# Mutating a minibinder against a peptidase M15A domain

The target is a peptidase M15A C-terminal domain-containing protein from Phyllobacteriaceae, possibly one domain of the full protein: MSTATTLATGVMICGLSVASLYANQAPEAHNPRGLQDLTPDFESKLEVAYTKQTDNVTTNCFPAQLGAVLATLHRRFGKRPVVTSGYRPRSGRSMHAKCKAADIRIPGVNPGQIARYARSLDGIGGVGTYCSTGIVHVDVGPRRDWHYCTRMKKVASLRP

The starting binder is a 64-residue miniprotein: QMDEDQVYSLIKGVFYQANGEDVEPDFGFDDFVSSISEKNFSKKEVLKYLEKQFGFEFEEDDEQ

The predicted pose of the binder on its target:
């Protein structure tokens, strides 16, 4: 009998109608900072040269000089720096309060190697290391270097 | 003399040791560090301030 109701249900599922899925709407393929991108909004994808540790990290005011430092670090070490702190409006006279500094780490890369290389860059300002956290500070302000690894004697006298 | 970025690095490193985890920036911490930076302390003076205010103790690892 004709229960062979053929599943002519062709799986036209894929409606390739979205063949232009990539179209020129892929706003995240690059960072058009400071350039006339396809969208005049400043909501373009985050910098290709780095990522943010959390959404609360503010980097959209970074000057081109700082972006270039981060891009150079990306090329040198082969991984995008992760920005753990960018603009910090409450930090007084800090370069972070001027949006001219980034605290970073690069996964799998020794902070001392990052700092040593960063110090060689043209236009680099401050370079500092946070011994205990693995974070490196880079800025485009006055040139200066630091490394702080102060150790505490007593860290736990809370309980017993 | 340390500038404020240097003071921040020093203090954040101390609090990382005290809390066992990284301190994310926030307005209270940033204000605290900025107020200390305005005192124009040397590194040793900042550490002594932290000892006085929080009861921390630091190793004397320089060859004094």
């Amino acid at each position: 009998m004709s229960t062979a109701t053929t599943l002519a249900t062709g799986v036209m599922i894929c409606g390739l109608s979205v063949a232009s899925l990539y179209a020129n709407q892929a706003p995240e393929a690059h960072n058009p900072r400071g350039l006339q991108d396809l969208t005049p909004d400043f909501e373009s994808k985050l910098e290709v040269a780095y990522t943010k540790q959390t959404d609360n990290v503010t980097t959209n005011c970074f000057p081109a000089q700082l972006g270039a430092v981060l891009a150079t670090l990306h090329r040198r070490f082969g991984k995008r720096p992760v920005v753990t702190s960018g603009y910090r409006p409450r930090s007084g006279r800090s370069m972070h309060a001027k949006c001219k500094a980034a605290d970073i780490r690069i996964p799998g890369v020794n902070p001392g190697q990052i700092a040593r290389y960063a110090r060689s860059l043209d236009g680099i300002g401050g370079v500092g290391t946070y011994c205990s956290t693995g974070i490196v500070h880079v800025d485009v302000g006055p040139r200066r270097d630091w490394h702080y690894c102060t150790r505490m004697k007593k860290v736990a006298s809370l309980r017993p | 003399q340390m500038d404020e970025d240097q003071v921040y690095s020093l203090i954040k490193g101390v609090f990382y040791q005290a809390n066992g985890e990284d301190v994310e920036p926030d307005f209270g911490f940033d204000d605290f560090v900025s107020s200390i930076s305005e005192k124009n302390f040397s590194k040793k003076e900042v550490l002594k301030y932290l000892e006085k205010q929080f009861g921390f103790e630091f190793e004397e690892d320089d060859e004094q």

The binder's first helix lies along target Ser94, Tyr130, Trp146 and Tyr148, with Arg144 near its start. The second helix faces target Arg90, and the binder's tail runs beside target Thr150 to Lys153.

All structures here are models, and every effect on binding is a computed estimate, untested by experiment. Each trial mutates the current lead, initially the starting binder. Mutated residues always belong to the binder.

## Trial 1: Pro25→Asn and Phe27→Asp

Pro25, in a loop, has no stable target contact, and Phe27 only grazes target Arg90. What happens when both become polar?

Result: The pair is predicted to be beneficial and is carried forward in the current lead. Asn25 hydrogen-bonds to the target's Thr84 backbone, Asp27 rests against Arg90, and binder Asp30 gains a salt bridge to target Arg88. Negative charge plausibly suits these arginines, though either mutation could be responsible.

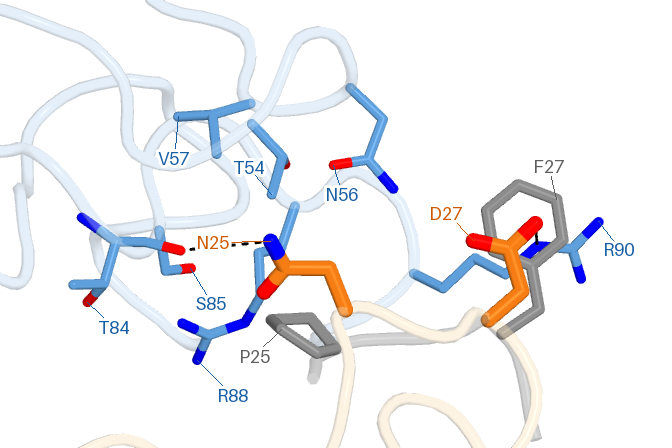
Pro25→Asn and Phe27→Asp near target Thr84, Arg88 and Arg90, with old side chains gray, new ones orange and target residues blue. The close-ups each come from a single predicted structure, whose polar contacts are dashed; some don't hold up in repeat predictions, and the text doesn't count them.

## Trial 2: Phe56→His and Phe58→Tyr

Both tail phenylalanines touch target Met152, and Phe58 also touches Thr150. How do more polar rings fare?

Result: Predicted affinity is lower. Both rings still meet Met152, but Tyr58 leaves Thr150, and binder Gln17 loses its hydrogen bond to the Met152 backbone. The methionine may prefer nonpolar neighbors.

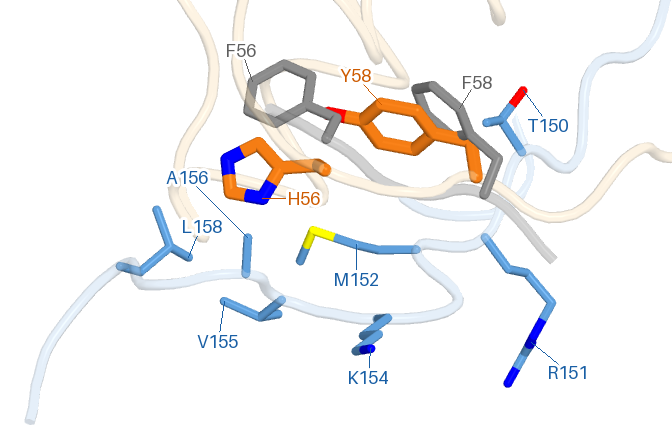
Phe56→His and Phe58→Tyr beside target Thr150 and Met152.

## Trial 3: Asp3→Glu and Glu59→Ile

Asp3 forms a salt bridge with target Arg144. Glu59 forms one with target Arg151, and their backbones hydrogen-bond. What follows from lengthening one acid and removing the other?

Result: The pair is predicted to be strongly deleterious. Glu3 keeps its bridge, while Ile59 keeps the backbone bond and trades its bridge for packing against Arg151 and Met152. These modest changes do not explain so large a drop.

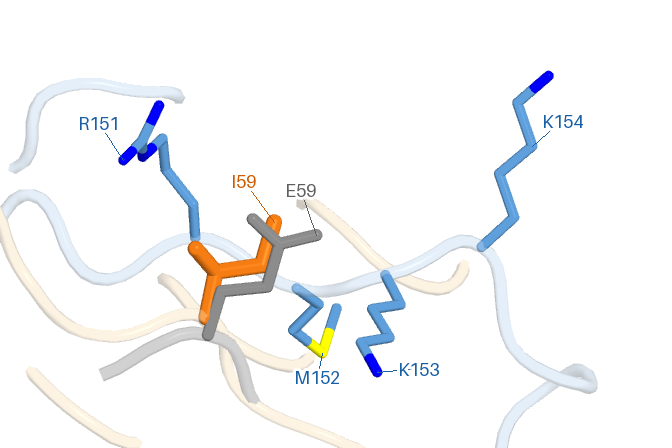
Glu59→Ile beside target Arg151, Met152 and Lys153.

## Trial 4: Glu4→Gln and Asn19→Asp

Glu4 lies against the target's Ser91–Ser94 loop and hydrogen-bonds to the Arg93 backbone; Asn19 has no regular partner. Can a negative charge move from one end of the first helix to the other?

Result: Predicted affinity falls. Gln4 adds a bond to the target's Ser91 backbone and Asp19 pairs with target Arg159, but binder Glu59 loses its salt bridge. The arginine-rich surroundings may favor a charge at position 4.

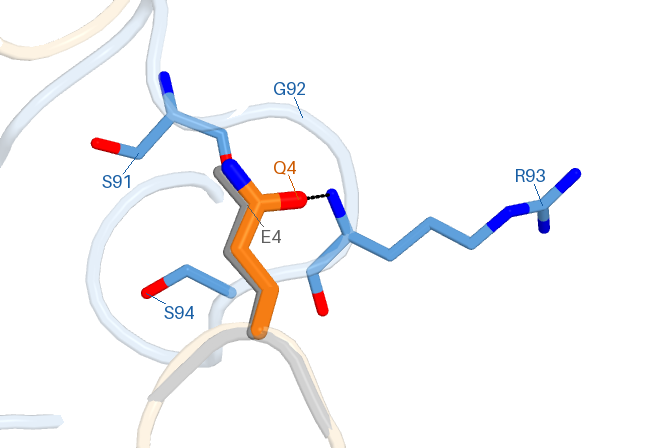
Glu4→Gln against target Ser91, Gly92, Arg93 and Ser94.

## Trial 5: Glu4→Arg and Phe58→Tyr

Glu4 sits by target Arg93, and Phe58 against target Thr150 and Met152. What do a charge reversal and an added hydroxyl do?

Result: Predicted affinity is far lower, and the model cannot place the binder with confidence. Repulsion between Arg4 and the target's arginines is plausible, but there are no reliable contacts to check.

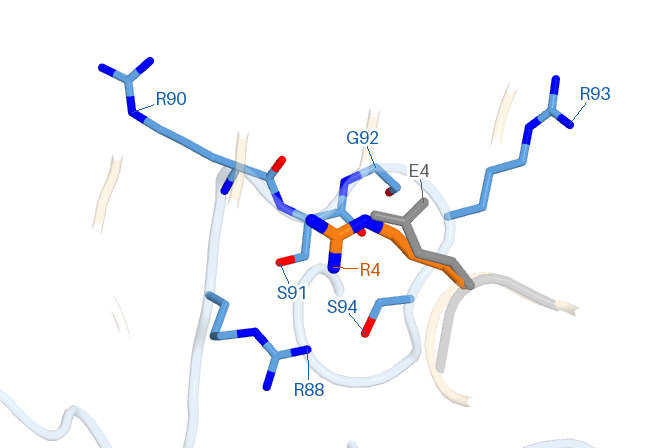
Glu4→Arg, overlaid on the earlier design's pose, near target Arg88, Arg90 and Arg93.

## Trial 6: Asp5→Glu and Gln17→Asn

Asp5 hydrogen-bonds to target Ser94 and the Met95 backbone, touches His137 and Trp146, and pairs with Arg144. Gln17 bonds to the target backbone at Thr150 and Met152. How much does side-chain length matter?

Result: The change is predicted to be severely deleterious, leaving no trustworthy pose. Both hydrogen-bond networks probably depend on reach: glutamate may be too long, asparagine too short, or both.

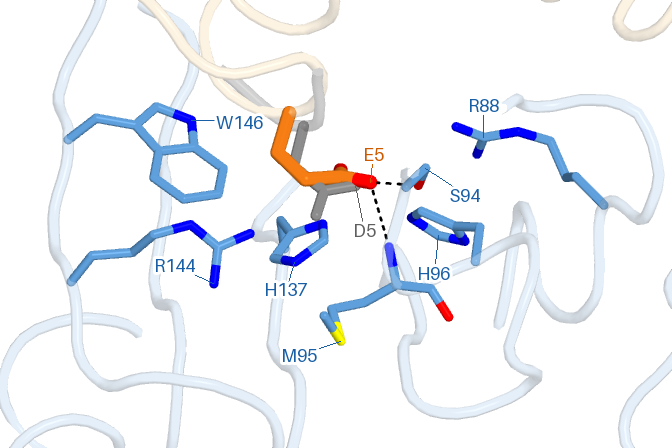
Asp5→Glu among target Ser94, Met95, His137, Arg144 and Trp146.

## Trial 7: Ser9→Thr and Leu10→Thr

Ser9 touches target Tyr130 and hydrogen-bonds to Trp146, while Leu10 touches target Tyr148. How do threonines do here?

Result: The pair is predicted to be neutral and is not kept. The threonines preserve these contacts, though binder Met2 and Gln6 lose touch with Tyr148. Retaining a small hydroxyl side chain at position 9 may explain the tolerance.

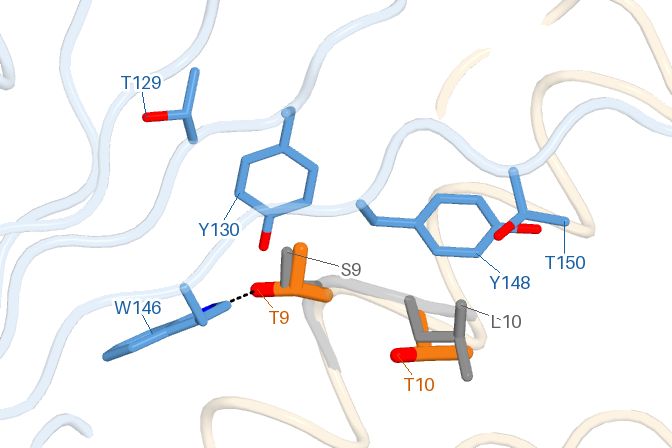
Ser9→Thr and Leu10→Thr beside target Tyr130, Trp146 and Tyr148.

## Trial 8: Asp27→Asn and Glu59→His

Asp27 rests on target Arg90, and Glu59 pairs with target Arg151. Do their charges count?

Result: Predicted affinity is about the same, so the current lead stays. Asn27 still touches Arg90, and His59 keeps the backbone bond without the salt bridge. Neither charge appears essential.

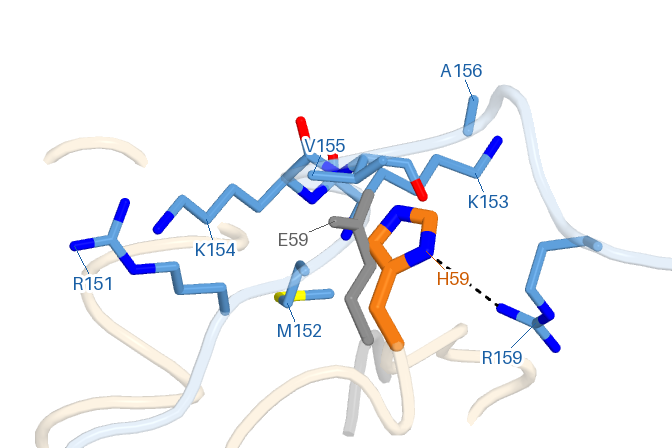
Glu59→His near target Arg151 and Lys153.

## Trial 9: Ser9→Ile and Tyr16→Leu

Ser9 hydrogen-bonds to target Trp146, and Tyr16 covers target Ser132 and Thr133. What if both become aliphatic?

Result: The pair is predicted to be deleterious. Ile9 reaches target His137 but cannot make the hydrogen bond, and Leu16 shifts from Ser132 toward Ile135. The added packing may not repay the lost hydroxyl or ring.

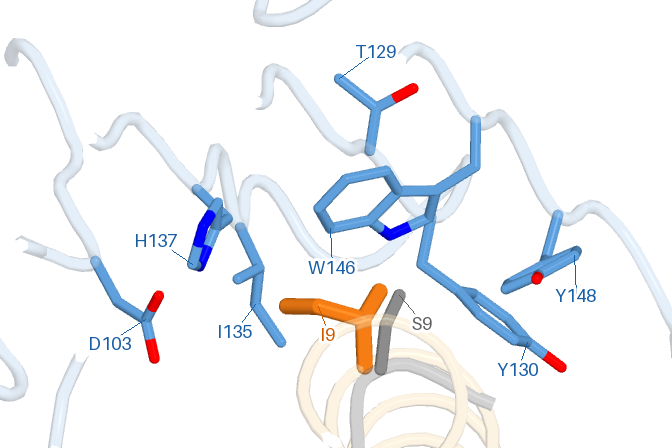
Ser9→Ile among target Tyr130, His137 and Trp146.

## Trial 10: Met2→Glu and Asp5→Glu

Met2 touches target Tyr148. Asp5 is bonded to target Ser94, Met95 and Arg144, close to the like-charged Asp139. What do glutamates do at these positions?

Result: Predicted affinity drops sharply, and the binder's placement is uncertain. Asp5→Glu is shared with trial 6, suggesting that this site needs the shorter acid, although the mutation is never tested alone.

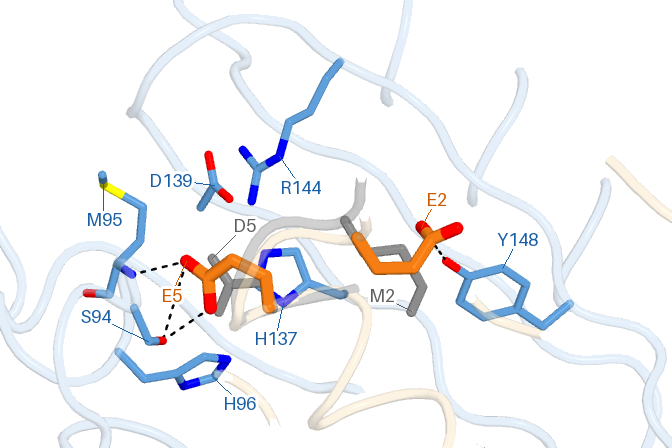
Asp5→Glu and Met2→Glu near target Ser94, Asp139, Arg144 and Tyr148.

## Trial 11: Gln6→Glu and Phe56→Tyr

Gln6 lies against target Trp146 and Tyr148, and Phe56 against target Met152. What comes of adding a charge and a hydroxyl?

Result: Predicted affinity is lower, although the packing persists and Glu6 gains a hydrogen bond to Tyr148. The contacts offer no clear cause, but this is another loss with a more polar ring at position 56.

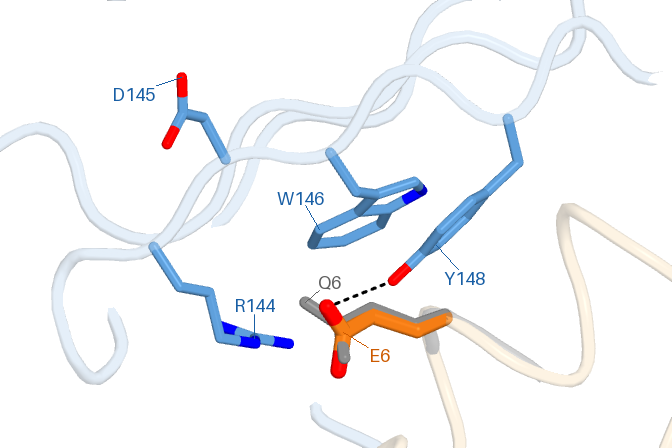
Gln6→Glu beside target Trp146 and Tyr148.

## Trial 12: Glu4→Gln and Ser9→Ile

Glu4 hydrogen-bonds to the target's Arg93 backbone, and Ser9 to target Trp146. How do these substitutions behave together?

Result: The combination is predicted to be deleterious. Gln4 again bonds to target Ser91 and Arg93, and Ile9 again exchanges a hydrogen bond for contact with His137. The missing charge, the missing hydroxyl or both may be the cost.

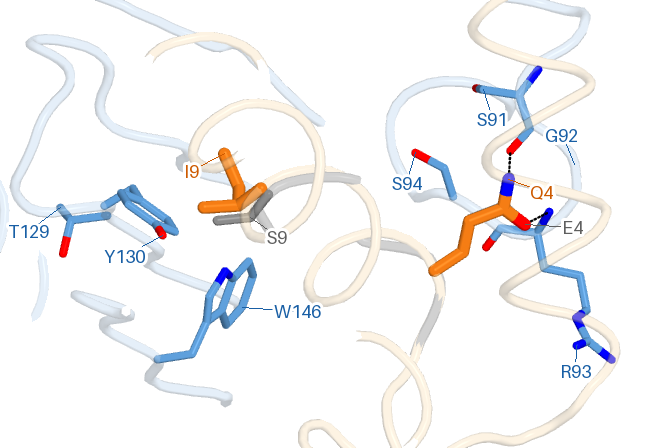
Glu4→Gln and Ser9→Ile near target Ser91, Arg93, Tyr130 and Trp146.

## Trial 13: Asp31→Val and Glu59→Ala

Asp31 and Glu59 form salt bridges with target Arg90 and Arg151, respectively. What happens without them?

Result: The change is predicted to be neutral and is not adopted. Val31 and Ala59 each pack against their arginine, and the backbone bond at position 59 survives. Both bridges seem dispensable, so losing the one to Arg151 is unlikely to explain trial 3.

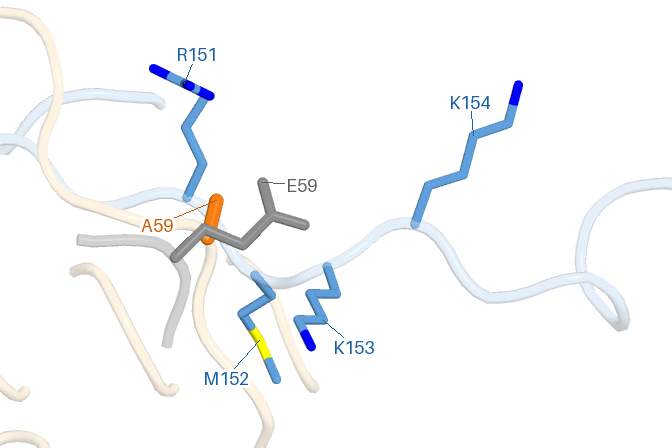
Glu59→Ala beside target Arg151 and Lys153.

## Trial 14: Glu4→Leu and Phe58→Gln

Glu4 bonds to the target's Arg93 backbone, while Phe58 covers target Thr150 and Met152. Can one site turn nonpolar and the other polar?

Result: A large loss of affinity is predicted. Leu4 has no hydrogen bond to Arg93, Gln58 misses Met152, and binder Gln17 and Ala18 stop packing on that methionine. Each replacement probably mismatches its surroundings.

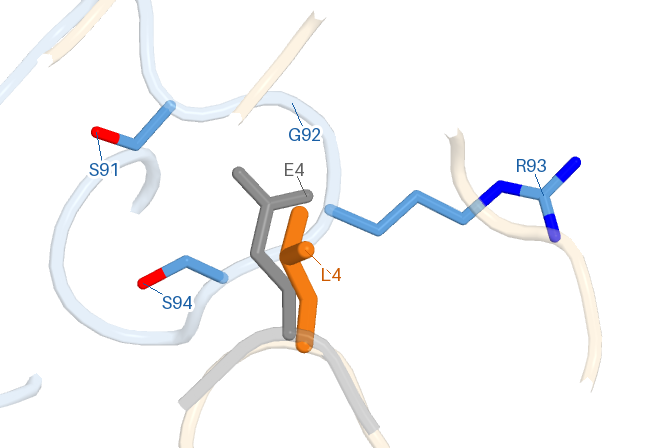
Glu4→Leu against target Ser91, Arg93 and Ser94.

## Trial 15: Phe58→Tyr and Glu60→Asp

Phe58 touches target Thr150 and Met152; Glu60 has no lasting contact. What is the effect of conservative changes at both?

Result: Predicted affinity is essentially unchanged, and the current lead stands. Tyr58 keeps both contacts, and Asp60 makes none. Tyrosine thus seems acceptable here, which points to His56 in trial 2 and Arg4 in trial 5 as the likelier problems.

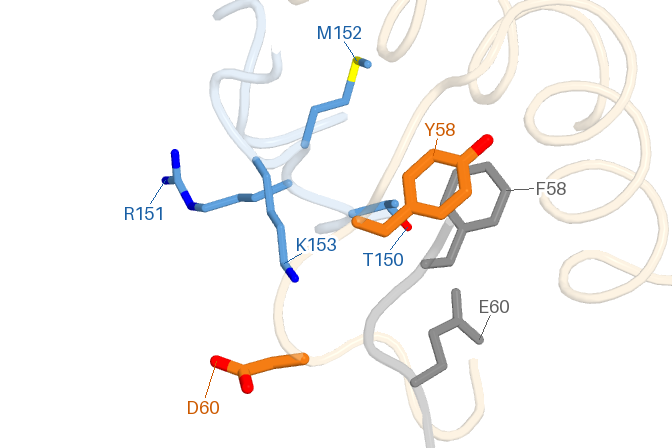
Phe58→Tyr and Glu60→Asp near target Thr150 and Met152.

## Trial 16: Gln6→Leu and Asn19→Tyr

Gln6 meets target Trp146 and Tyr148, while Asn19 has no consistent partner. How do more hydrophobic residues fare?

Result: The pair is predicted to be deleterious. Leu6 touches the same rings and Tyr19 finds no partner, while binder Met2 loses Tyr148 and Ser9 packs less against Trp146. Leucine may disturb how its neighbors sit.

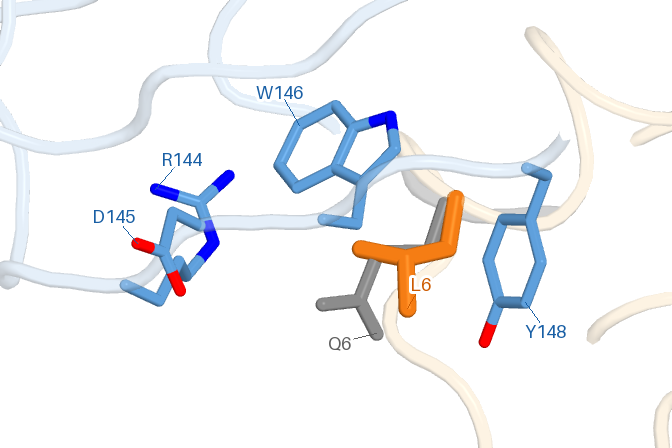
Gln6→Leu beside target Trp146 and Tyr148.

## Trial 17: Glu4→Met and Asp31→Ser

Glu4 hydrogen-bonds to the target's Arg93 backbone, and Asp31 pairs with target Arg90. What if both acids go?

Result: Predicted affinity is much lower. Met4 packs without the hydrogen bond, Ser31 only brushes Arg90, and binder Asp5 loses its bond to target Ser94, though new polar contacts appear elsewhere. Since valine was tolerated at position 31, Met4 is the stronger suspect.

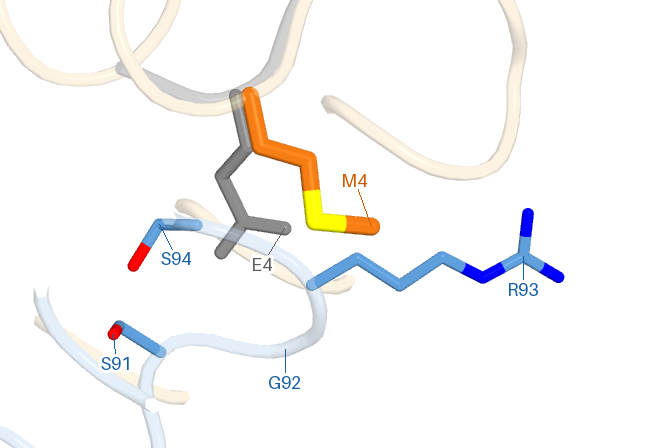
Glu4→Met against target Arg93 and Ser94.

## Trial 18: Gln6→Val and Tyr16→Leu

Gln6 touches target Trp146 and Tyr148, and Tyr16 touches target Ser132 and Thr133. What do smaller, nonpolar side chains do?

Result: The mutations are predicted to be strongly deleterious. Both new residues keep the same partners, but binder Asp22 loses its salt bridge to target Arg105. Smaller side chains may fill these sites less well, though the contacts hardly explain the size of the loss.

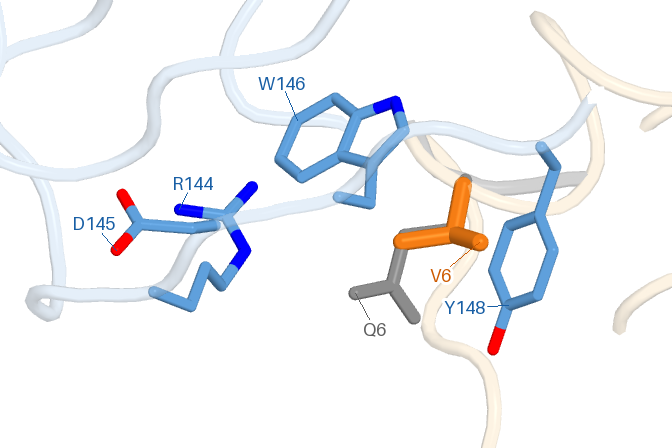
Gln6→Val beside target Trp146 and Tyr148.

## Trial 19: Lys12→Phe and Gly28→Ala

Lys12, in the first helix, lies against target Tyr130; Gly28, in the second, has no stable target contact. What do an added ring and methyl group do?

Result: Predicted affinity is higher, and this variant becomes the current lead. Phe12 touches target Tyr130, Thr133 and Ile135, a largely nonpolar patch that probably suits a ring better than a charge. Ala28 makes no steady contact but may stabilize its helix, so the credit cannot be divided.

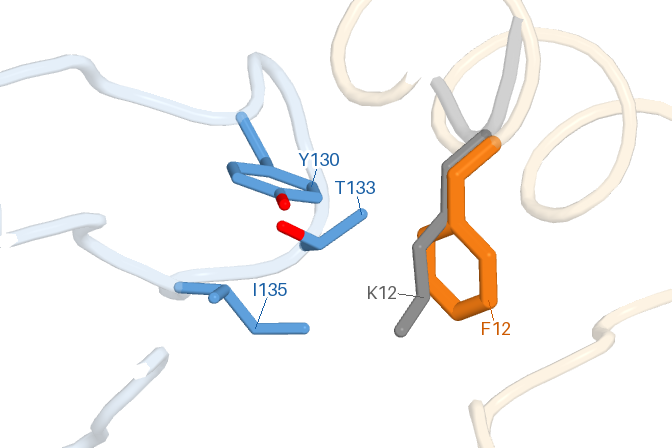
Lys12→Phe against target Tyr130, Thr133 and Ile135.

## What this target wants from a binder

The best design overall carries Lys12→Phe, Pro25→Asn, Phe27→Asp and Gly28→Ala, and is predicted to bind more strongly than the start: QMDEDQVYSLIFGVFYQANGEDVENDDAFDDFVSSISEKNFSKKEVLKYLEKQFGFEFEEDDEQ

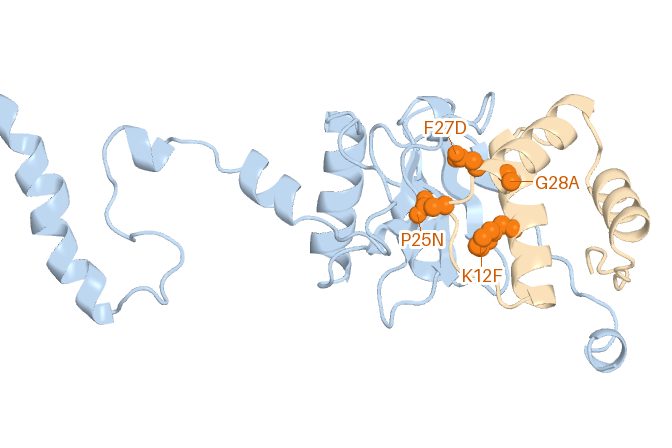
The final complex, with the target pale blue, the binder pale orange and side chains that differ from the start shown as orange spheres.

The predictions favor an acidic start to the binder's first helix, with Glu4 against the target's Ser91–Ser94 loop and the short Asp5 reaching Ser94, Met95 and Arg144. Along that helix, they favor Gln6 and a small hydroxyl side chain at position 9 beside target Trp146, Phe12 on the Tyr130 patch, Tyr16 over Ser132 and Thr133, and Gln17 reaching the target backbone.

In the tail, they favor Phe56 and an aromatic ring at position 58 around target Met152. The loop and second helix do well with Asn25 and a polar residue at position 27 facing target Arg90, while the charges at binder positions 27, 31 and 59 appear optional.

The predictions argue against replacing Glu4 or Gln6, lengthening Asp5, placing isoleucine at 9 or leucine at 16, and making position 56 more polar. Because the mutations come in pairs, each preference remains an inference, and an added hydrogen bond or salt bridge does not by itself ensure higher predicted affinity.